Researcher: The target is a kinase/pyrophosphorylase from Pseudomonadota: MTRPLSYFHLHLISDATGETLLAAGRAAAAQYANARAIEHIYPLIRTEKQLRKVLEGIDAEPGIVLYTIVDQKLAAIIDESCAEMGVPSVSVLEPVLNTFQSYLGAPAPRRAR

The starting design is a 90-residue minibinder: GESEEEKRERRERRLEELIEMYDELEDEDDGFYDDEAKQGLLFLIDNALEAFMEDDEEEFELSLDNIKEYREIYQRKRKEREEAEKAAAQ

Where do they meet?

Modeller: Every structure and every effect on binding here is a computational judgment from a predicted interface, with nothing measured. Binder helices 2 and 3 cover a largely hydrophobic target stretch from Ile41 to Ile45. The binder's Phe43, Leu44 and Tyr70 rest on it, while its Gln39 and Asn66 hydrogen-bond to the target backbone. Around them, binder acids pair with target Arg26, Arg46, Lys49 and Lys53, and binder Tyr74 and Lys77 reach target Glu19.

Researcher: With that design as the reference, what do the binder changes Glu59Asn, Leu62Asp and Ala89Gly do?

Modeller: The variant is about level by the score, so the reference stays. On helix 3, Asn59 lies against target Lys49 as the glutamate did. Asp62 grazes target Thr47, like the leucine, and also Gln50. Position 89 has no lasting contact either way.

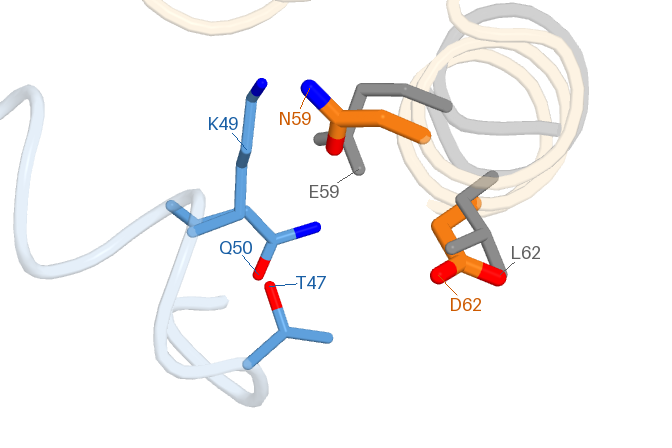
Glu59Asn and Leu62Asp near target Thr47, Lys49 and Gln50, with old side chains gray, new ones orange and target residues blue. In every panel, a dashed line is a polar contact in that particular model; the text follows the consensus of the predictions, so the two can differ.

Researcher: What about Glu36Lys, Leu44Met and Glu54Gln, on helix 2?

Modeller: Together they are computed to be neutral, and are not kept. Lys36 trades the salt bridge with target Arg26 for a hydrogen bond to the backbone of target Glu39. Met44 keeps the leucine's partners, and Gln54 gives up the bridge to target Lys49. New contacts elsewhere, including binder Asp46 with target Lys53, may offset the losses.

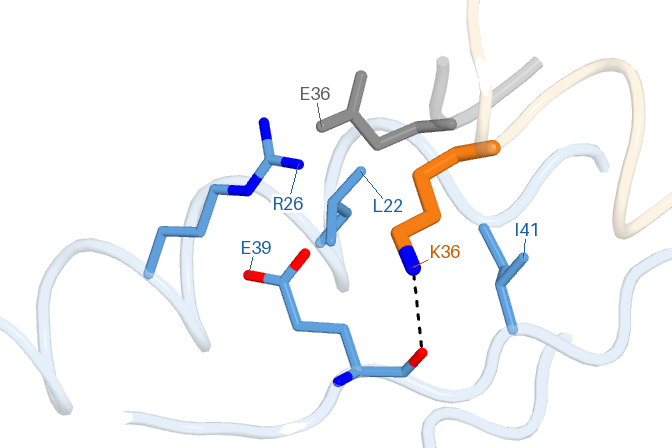
Glu36Lys with target Leu22, Arg26, Glu39 and Ile41.

Researcher: And Glu50Asp with Glu59Asn and Leu62Asp?

Modeller: This variant is superior by the score and becomes the reference. The shorter Asp50, on helix 2, no longer lies along target Lys53 but keeps their salt bridge, and binder Asp46 now pairs with that lysine too. Since the other two changes were neutral alongside Ala89Gly, Glu50Asp is the likeliest contributor, perhaps by letting both acids share the lysine.

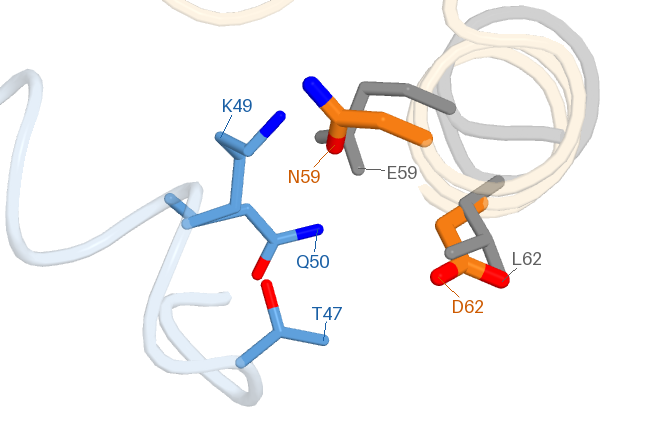
Glu59Asn and Leu62Asp beside target Thr47, Lys49 and Gln50.

Researcher: How do Glu36Asp, Asn47Phe and Glu54Arg fare?

Modeller: A much weaker binder is expected, with no reliable placement on the target. Glu36 paired with target Arg26 and Glu54 with target Lys49, while Asn47 skimmed target Lys53. Arginine near those lysines could be repelled, though the shorter acid or the bulky ring may also matter.

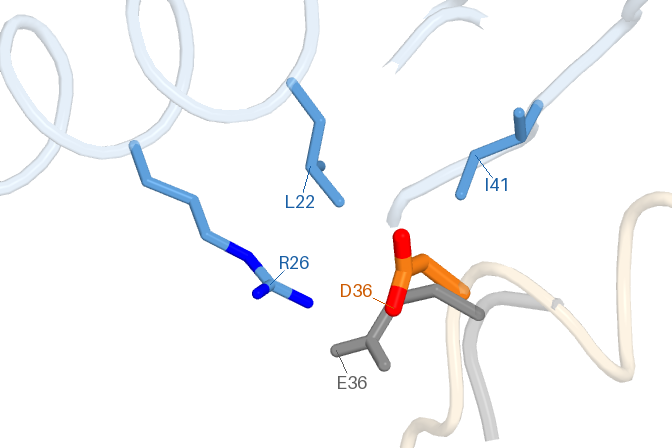
Glu36Asp with target Leu22, Arg26 and Ile41.

Researcher: What happens with Asp27Asn, Glu36Ile and Asn66Ser?

Modeller: They are computed to be unfavorable. Ile36 still touches target Leu22 and Ile41 but loses Arg26. Ser66 stays against target Leu44 without the asparagine's backbone hydrogen bond, perhaps being too short. Binder Phe43 also slips off target Pro43. Position 27, on helix 1, makes no stable contact.

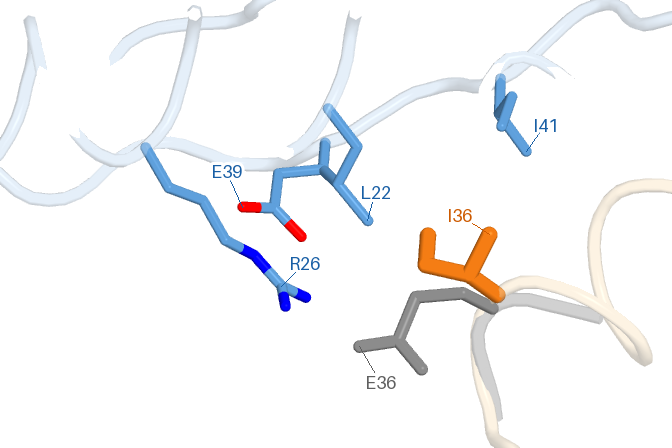
Glu36Ile among target Leu22, Arg26, Glu39 and Ile41.

Researcher: And Phe43Tyr, Tyr74Phe and Lys77Leu?

Modeller: The result is far inferior by the score, and its binding geometry is uncertain. Phe43 sat among target Tyr42, Pro43, Ile45 and Val54, where an added hydroxyl may be hard to bury. The other changes remove the hydroxyl and the positive charge that held target Glu19.

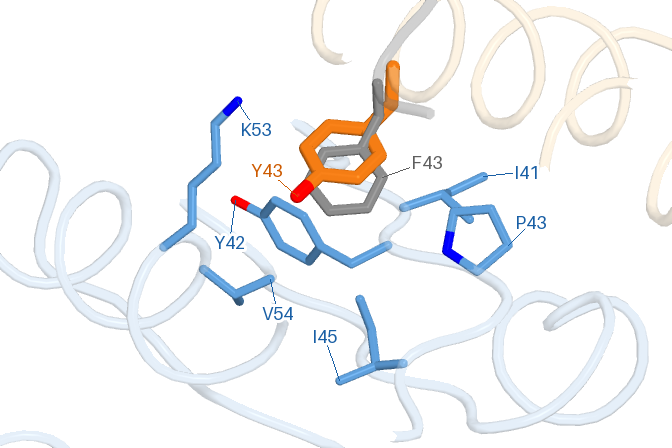
Phe43Tyr with target Tyr42, Pro43, Ile45 and Val54.

Researcher: What of Gln39Met, Phe43Glu and Leu44Met?

Modeller: These are computed to be strongly unfavorable, leaving no dependable complex. Glu43 would put a charge on the hydrophobic patch the ring covered, and Met39 lacks the amide that bonded to the backbone of target Glu39. Met44 appeared in a neutral variant, so the other two are more suspect.

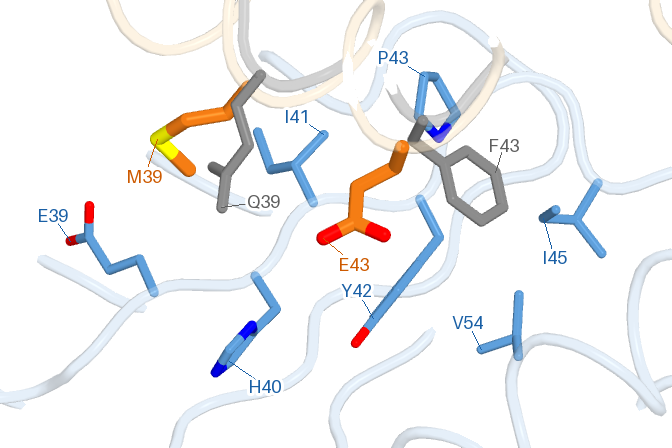
Phe43Glu and Gln39Met with target Glu39, Ile41, Tyr42, Pro43, Ile45 and Val54.

Researcher: Suppose the changes are Glu36Arg, Asp50Glu and Tyr70Asn.

Modeller: Binding is expected to be much weaker, and the binder has no settled position. Asn70 removes the ring covering target Pro43 and Leu44, while Arg36 would bring a like charge toward target Arg26. Lysine was tolerated at 36 and Glu50 restores the starting residue, which points tentatively to the lost ring.

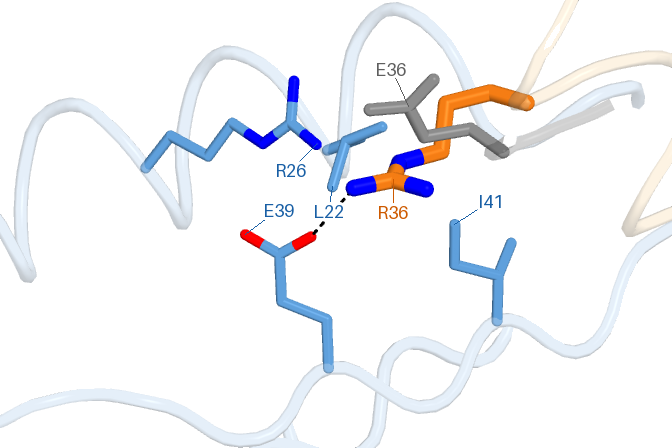
Glu36Arg with target Leu22, Arg26, Glu39 and Ile41.

Researcher: How about Gly40Met, Asn59Gln and Asp62His?

Modeller: By the score this is far inferior, with no trustworthy arrangement. Gly40, on helix 2, lay just within reach of target Ile41 and Pro43, so methionine may not fit. The other changes enlarge side chains near target Lys49, Thr47 and Gln50 and remove a negative charge.

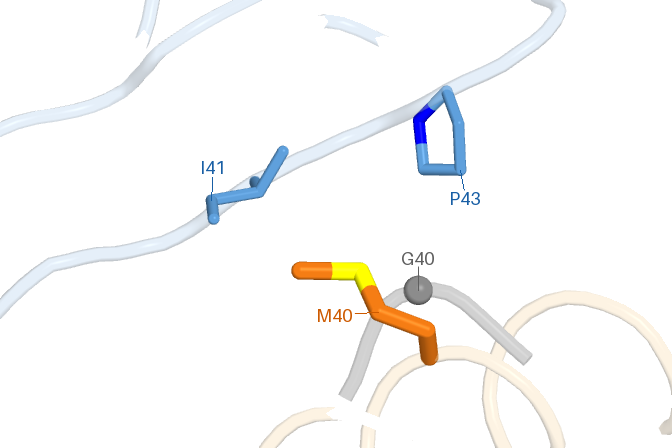
Gly40Met beside target Ile41 and Pro43.

Researcher: And Glu36Arg, Glu69Met and Lys77Phe?

Modeller: The combination is computed to be highly unfavorable, and its contacts cannot be read reliably. The old residues formed salt bridges with target Arg26, Arg46 and Glu19, respectively. Losing them together plausibly removes much of the charge pairing that orients the helices.

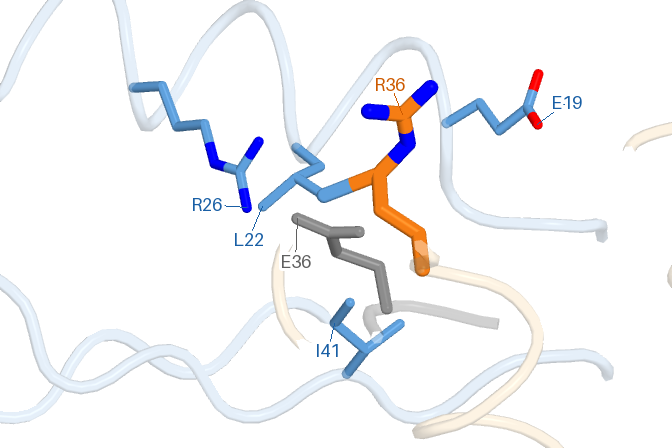
Glu36Arg near target Glu19, Leu22, Arg26 and Ile41.

Researcher: What do Leu44Val, Asp56Gln and Glu69Ile give?

Modeller: An expected much weaker binder, without a clear docking position. Asp56, in a loop, paired with target Lys49 and Glu69 with target Arg46, and neutral replacements cannot form those bridges. Valine is also shorter and less suited to a helix than the leucine that met target Pro43 and Leu44.

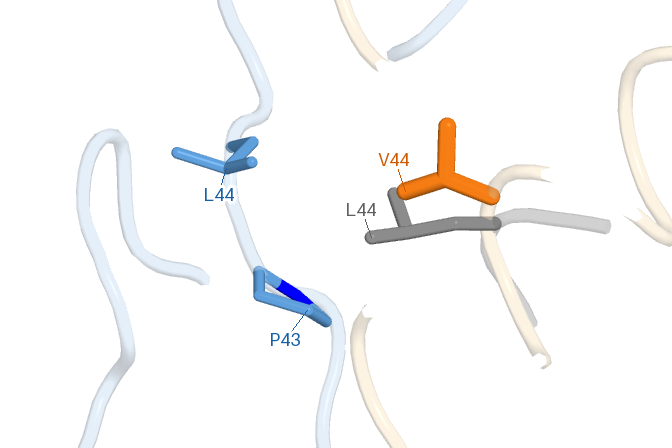
Leu44Val, laid onto the reference's pose, with target Pro43 and Leu44.

Researcher: What about Glu36Leu, Leu44Phe and Asp46Glu?

Modeller: That variant is far inferior by the score and cannot be placed with confidence. Leu36 cannot bridge to target Arg26, and Glu46 lengthens the acid that paired with target Lys53. Phe44 may be too bulky against target Pro43 and Leu44, where leucine and flexible methionine both fit.

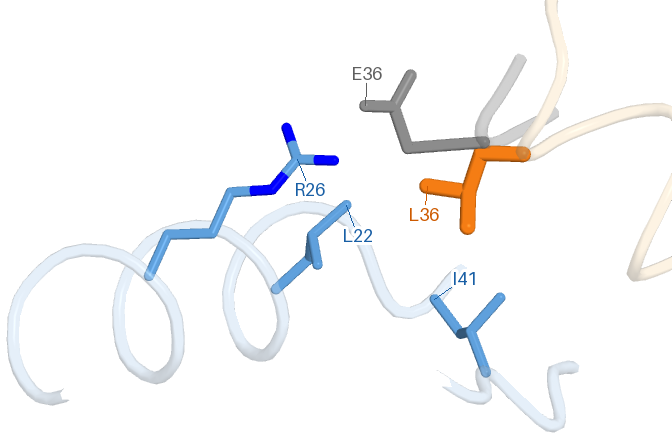
Glu36Leu with target Leu22, Arg26 and Ile41.

Researcher: And Glu36Met, Asp46Ser and Asn66Asp?

Modeller: A weaker binder is expected. Met36 touches target Glu19, Leu22 and Ile41 but leaves Arg26, and Ser46 holds target Lys53 by hydrogen bonding in place of a salt bridge. Asp66 bonds to target Gln50 instead of the Leu44 backbone, possibly because it lacks asparagine's donor group. Binder Glu69 also stops resting on target Leu44.

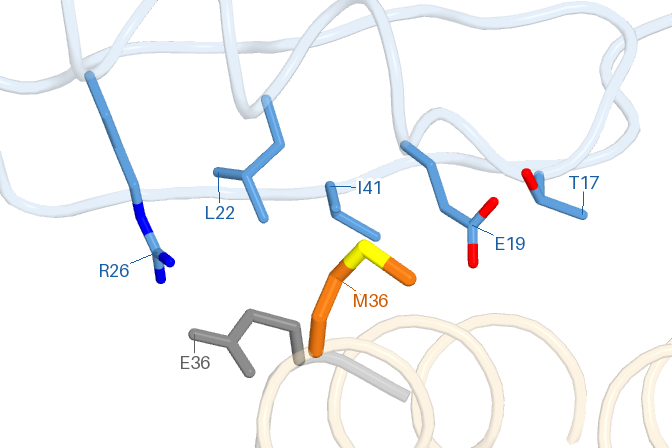
Glu36Met among target Thr17, Glu19, Leu22, Arg26 and Ile41.

Researcher: How do Leu44Phe, Asp62Glu and Glu69Lys compare?

Modeller: They are computed to be very unfavorable, with the complex poorly defined. Lys69 reverses the charge that paired with target Arg46, inviting repulsion, and Phe44 may again crowd the central stretch. Asp62 had only glancing contact with target Thr47 and Gln50.

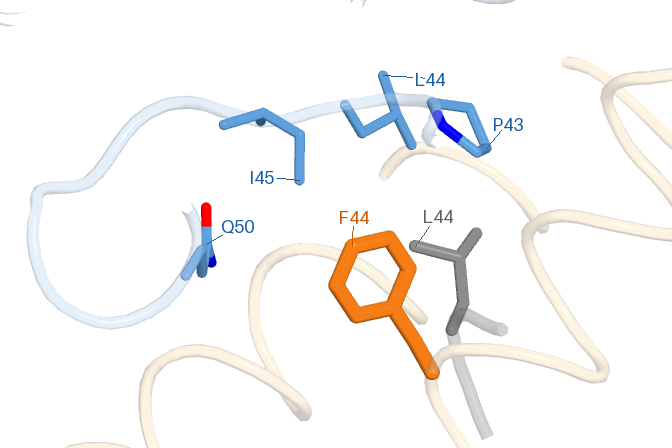
Leu44Phe, laid onto the reference's pose, with target Pro43, Leu44, Ile45 and Gln50.

Researcher: What happens with Phe43Trp, Leu44Phe and Asn66Trp?

Modeller: The variant is greatly inferior by the score, and no convincing fit emerges. All three enlarge residues that already touched the target between Tyr42 and Ile45, so overcrowding is plausible. Trp66 also removes the amide that bonded to the backbone of target Leu44.

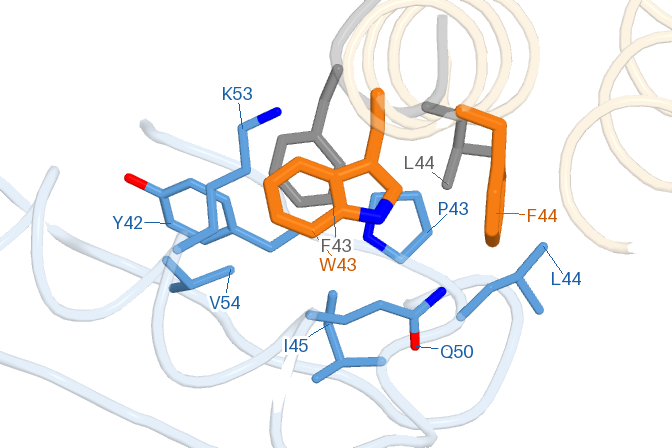
Phe43Trp and Leu44Phe with target Tyr42, Pro43, Leu44, Ile45 and Val54.

Researcher: And Asp46Glu, Asp62Glu and Tyr70Phe?

Modeller: This is expected to be a much weaker binder. Glu46 loses the bridge to target Lys53, and Glu62 brushes target Gln50 but no longer Thr47. Phe70 keeps target Pro43 while exchanging Leu44 for Thr17. Acid length or the tyrosine hydroxyl may matter, but these modest shifts do not explain so large a drop.

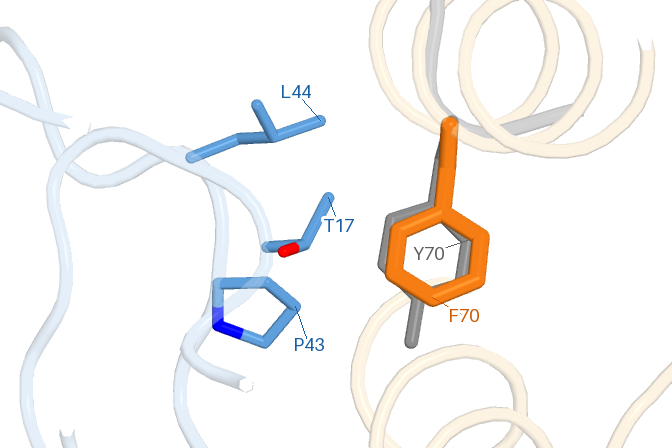
Tyr70Phe with target Thr17, Pro43 and Leu44.

Researcher: What of Asp27Asn, Asn47Ser and Ser63Val?

Modeller: They are computed to be favorable, and this variant becomes the reference. Asn27 has no stable target contact, Ser47 drops a faint one with target Lys53, and Val63 gains a faint one with target Gln50. Binder Asp46 even loses its bridge to target Lys53. The contacts do not account for the gain, and no single change can be credited.

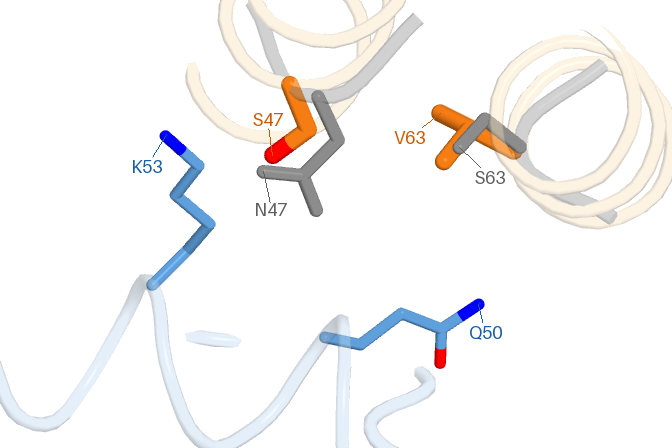
Asn47Ser and Ser63Val near target Gln50 and Lys53.

Researcher: How about Lys38Ile, Asp46Ser and Asn66Ala?

Modeller: That is inferior by the score, so the reference stands. Ala66 still touches target Leu44 but cannot bond to its backbone, and binder Phe43 loses target Pro43 and Ile45. Position 38 has no lasting contact, and Ser46 only grazes target Lys53. Added packing on target Lys49 and Thr47 apparently fails to repay the central losses.

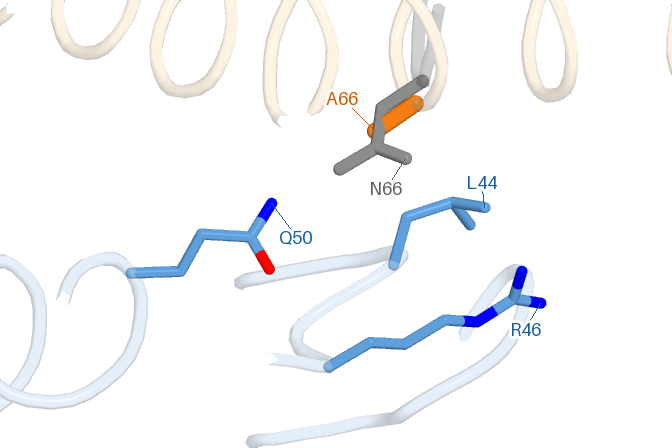
Asn66Ala with target Leu44, Arg46 and Gln50.

Researcher: Which design is best overall?

Modeller: The one carrying Glu50Asp, Glu59Asn and Leu62Asp together with Asp27Asn, Asn47Ser and Ser63Val. It is far superior to the start by the score, with a confidently predicted interface: GESEEEKRERRERRLEELIEMYDELENEDDGFYDDEAKQGLLFLIDSALDAFMEDDEENFEDVLDNIKEYREIYQRKRKEREEAEKAAAQ

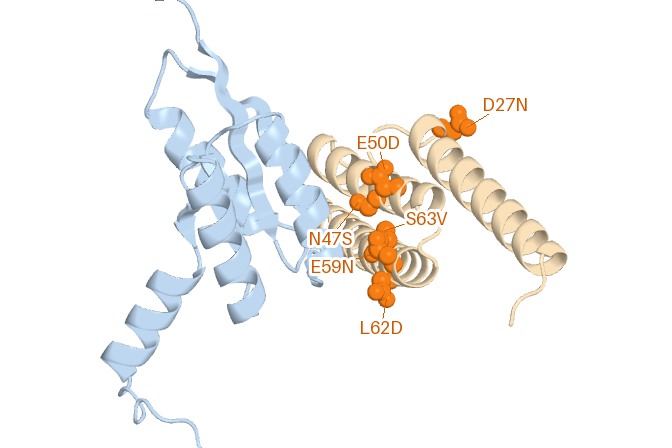
The final complex, with the target pale blue, the binder pale orange and side chains that differ from the start as orange spheres.

Researcher: So what does this target want from a binder?

Modeller: The predictions favor preserving the center and adjusting its edges, though grouped changes make each position's role an inference. At the center, they favor binder Phe43 on the patch formed by target Tyr42, Pro43, Ile45 and Val54, with binder Leu44 and Tyr70 alongside and little bulk at position 40. They also favor amides at binder positions 39 and 66 to bond with the target backbone. Every variant replacing Asn66 is inferior by the score.

Around that center they favor complementary polar groups: binder Glu69 for target Arg46, binder Asp56 for target Lys49, and binder Tyr74 and Lys77 for target Glu19. In the best design, binder Glu36 pairs with target Arg26 and binder Glu54 with target Lys53, although one variant replaces both without a net cost. The predicted gains come with changes near the target's Thr47 to Lys53 edge, mostly to short polar or acidic side chains. The things to avoid are larger rings or buried charge at the center, positive charge facing target Arg46 or Lys49, and stripping away the salt bridges to target Arg46 and Glu19.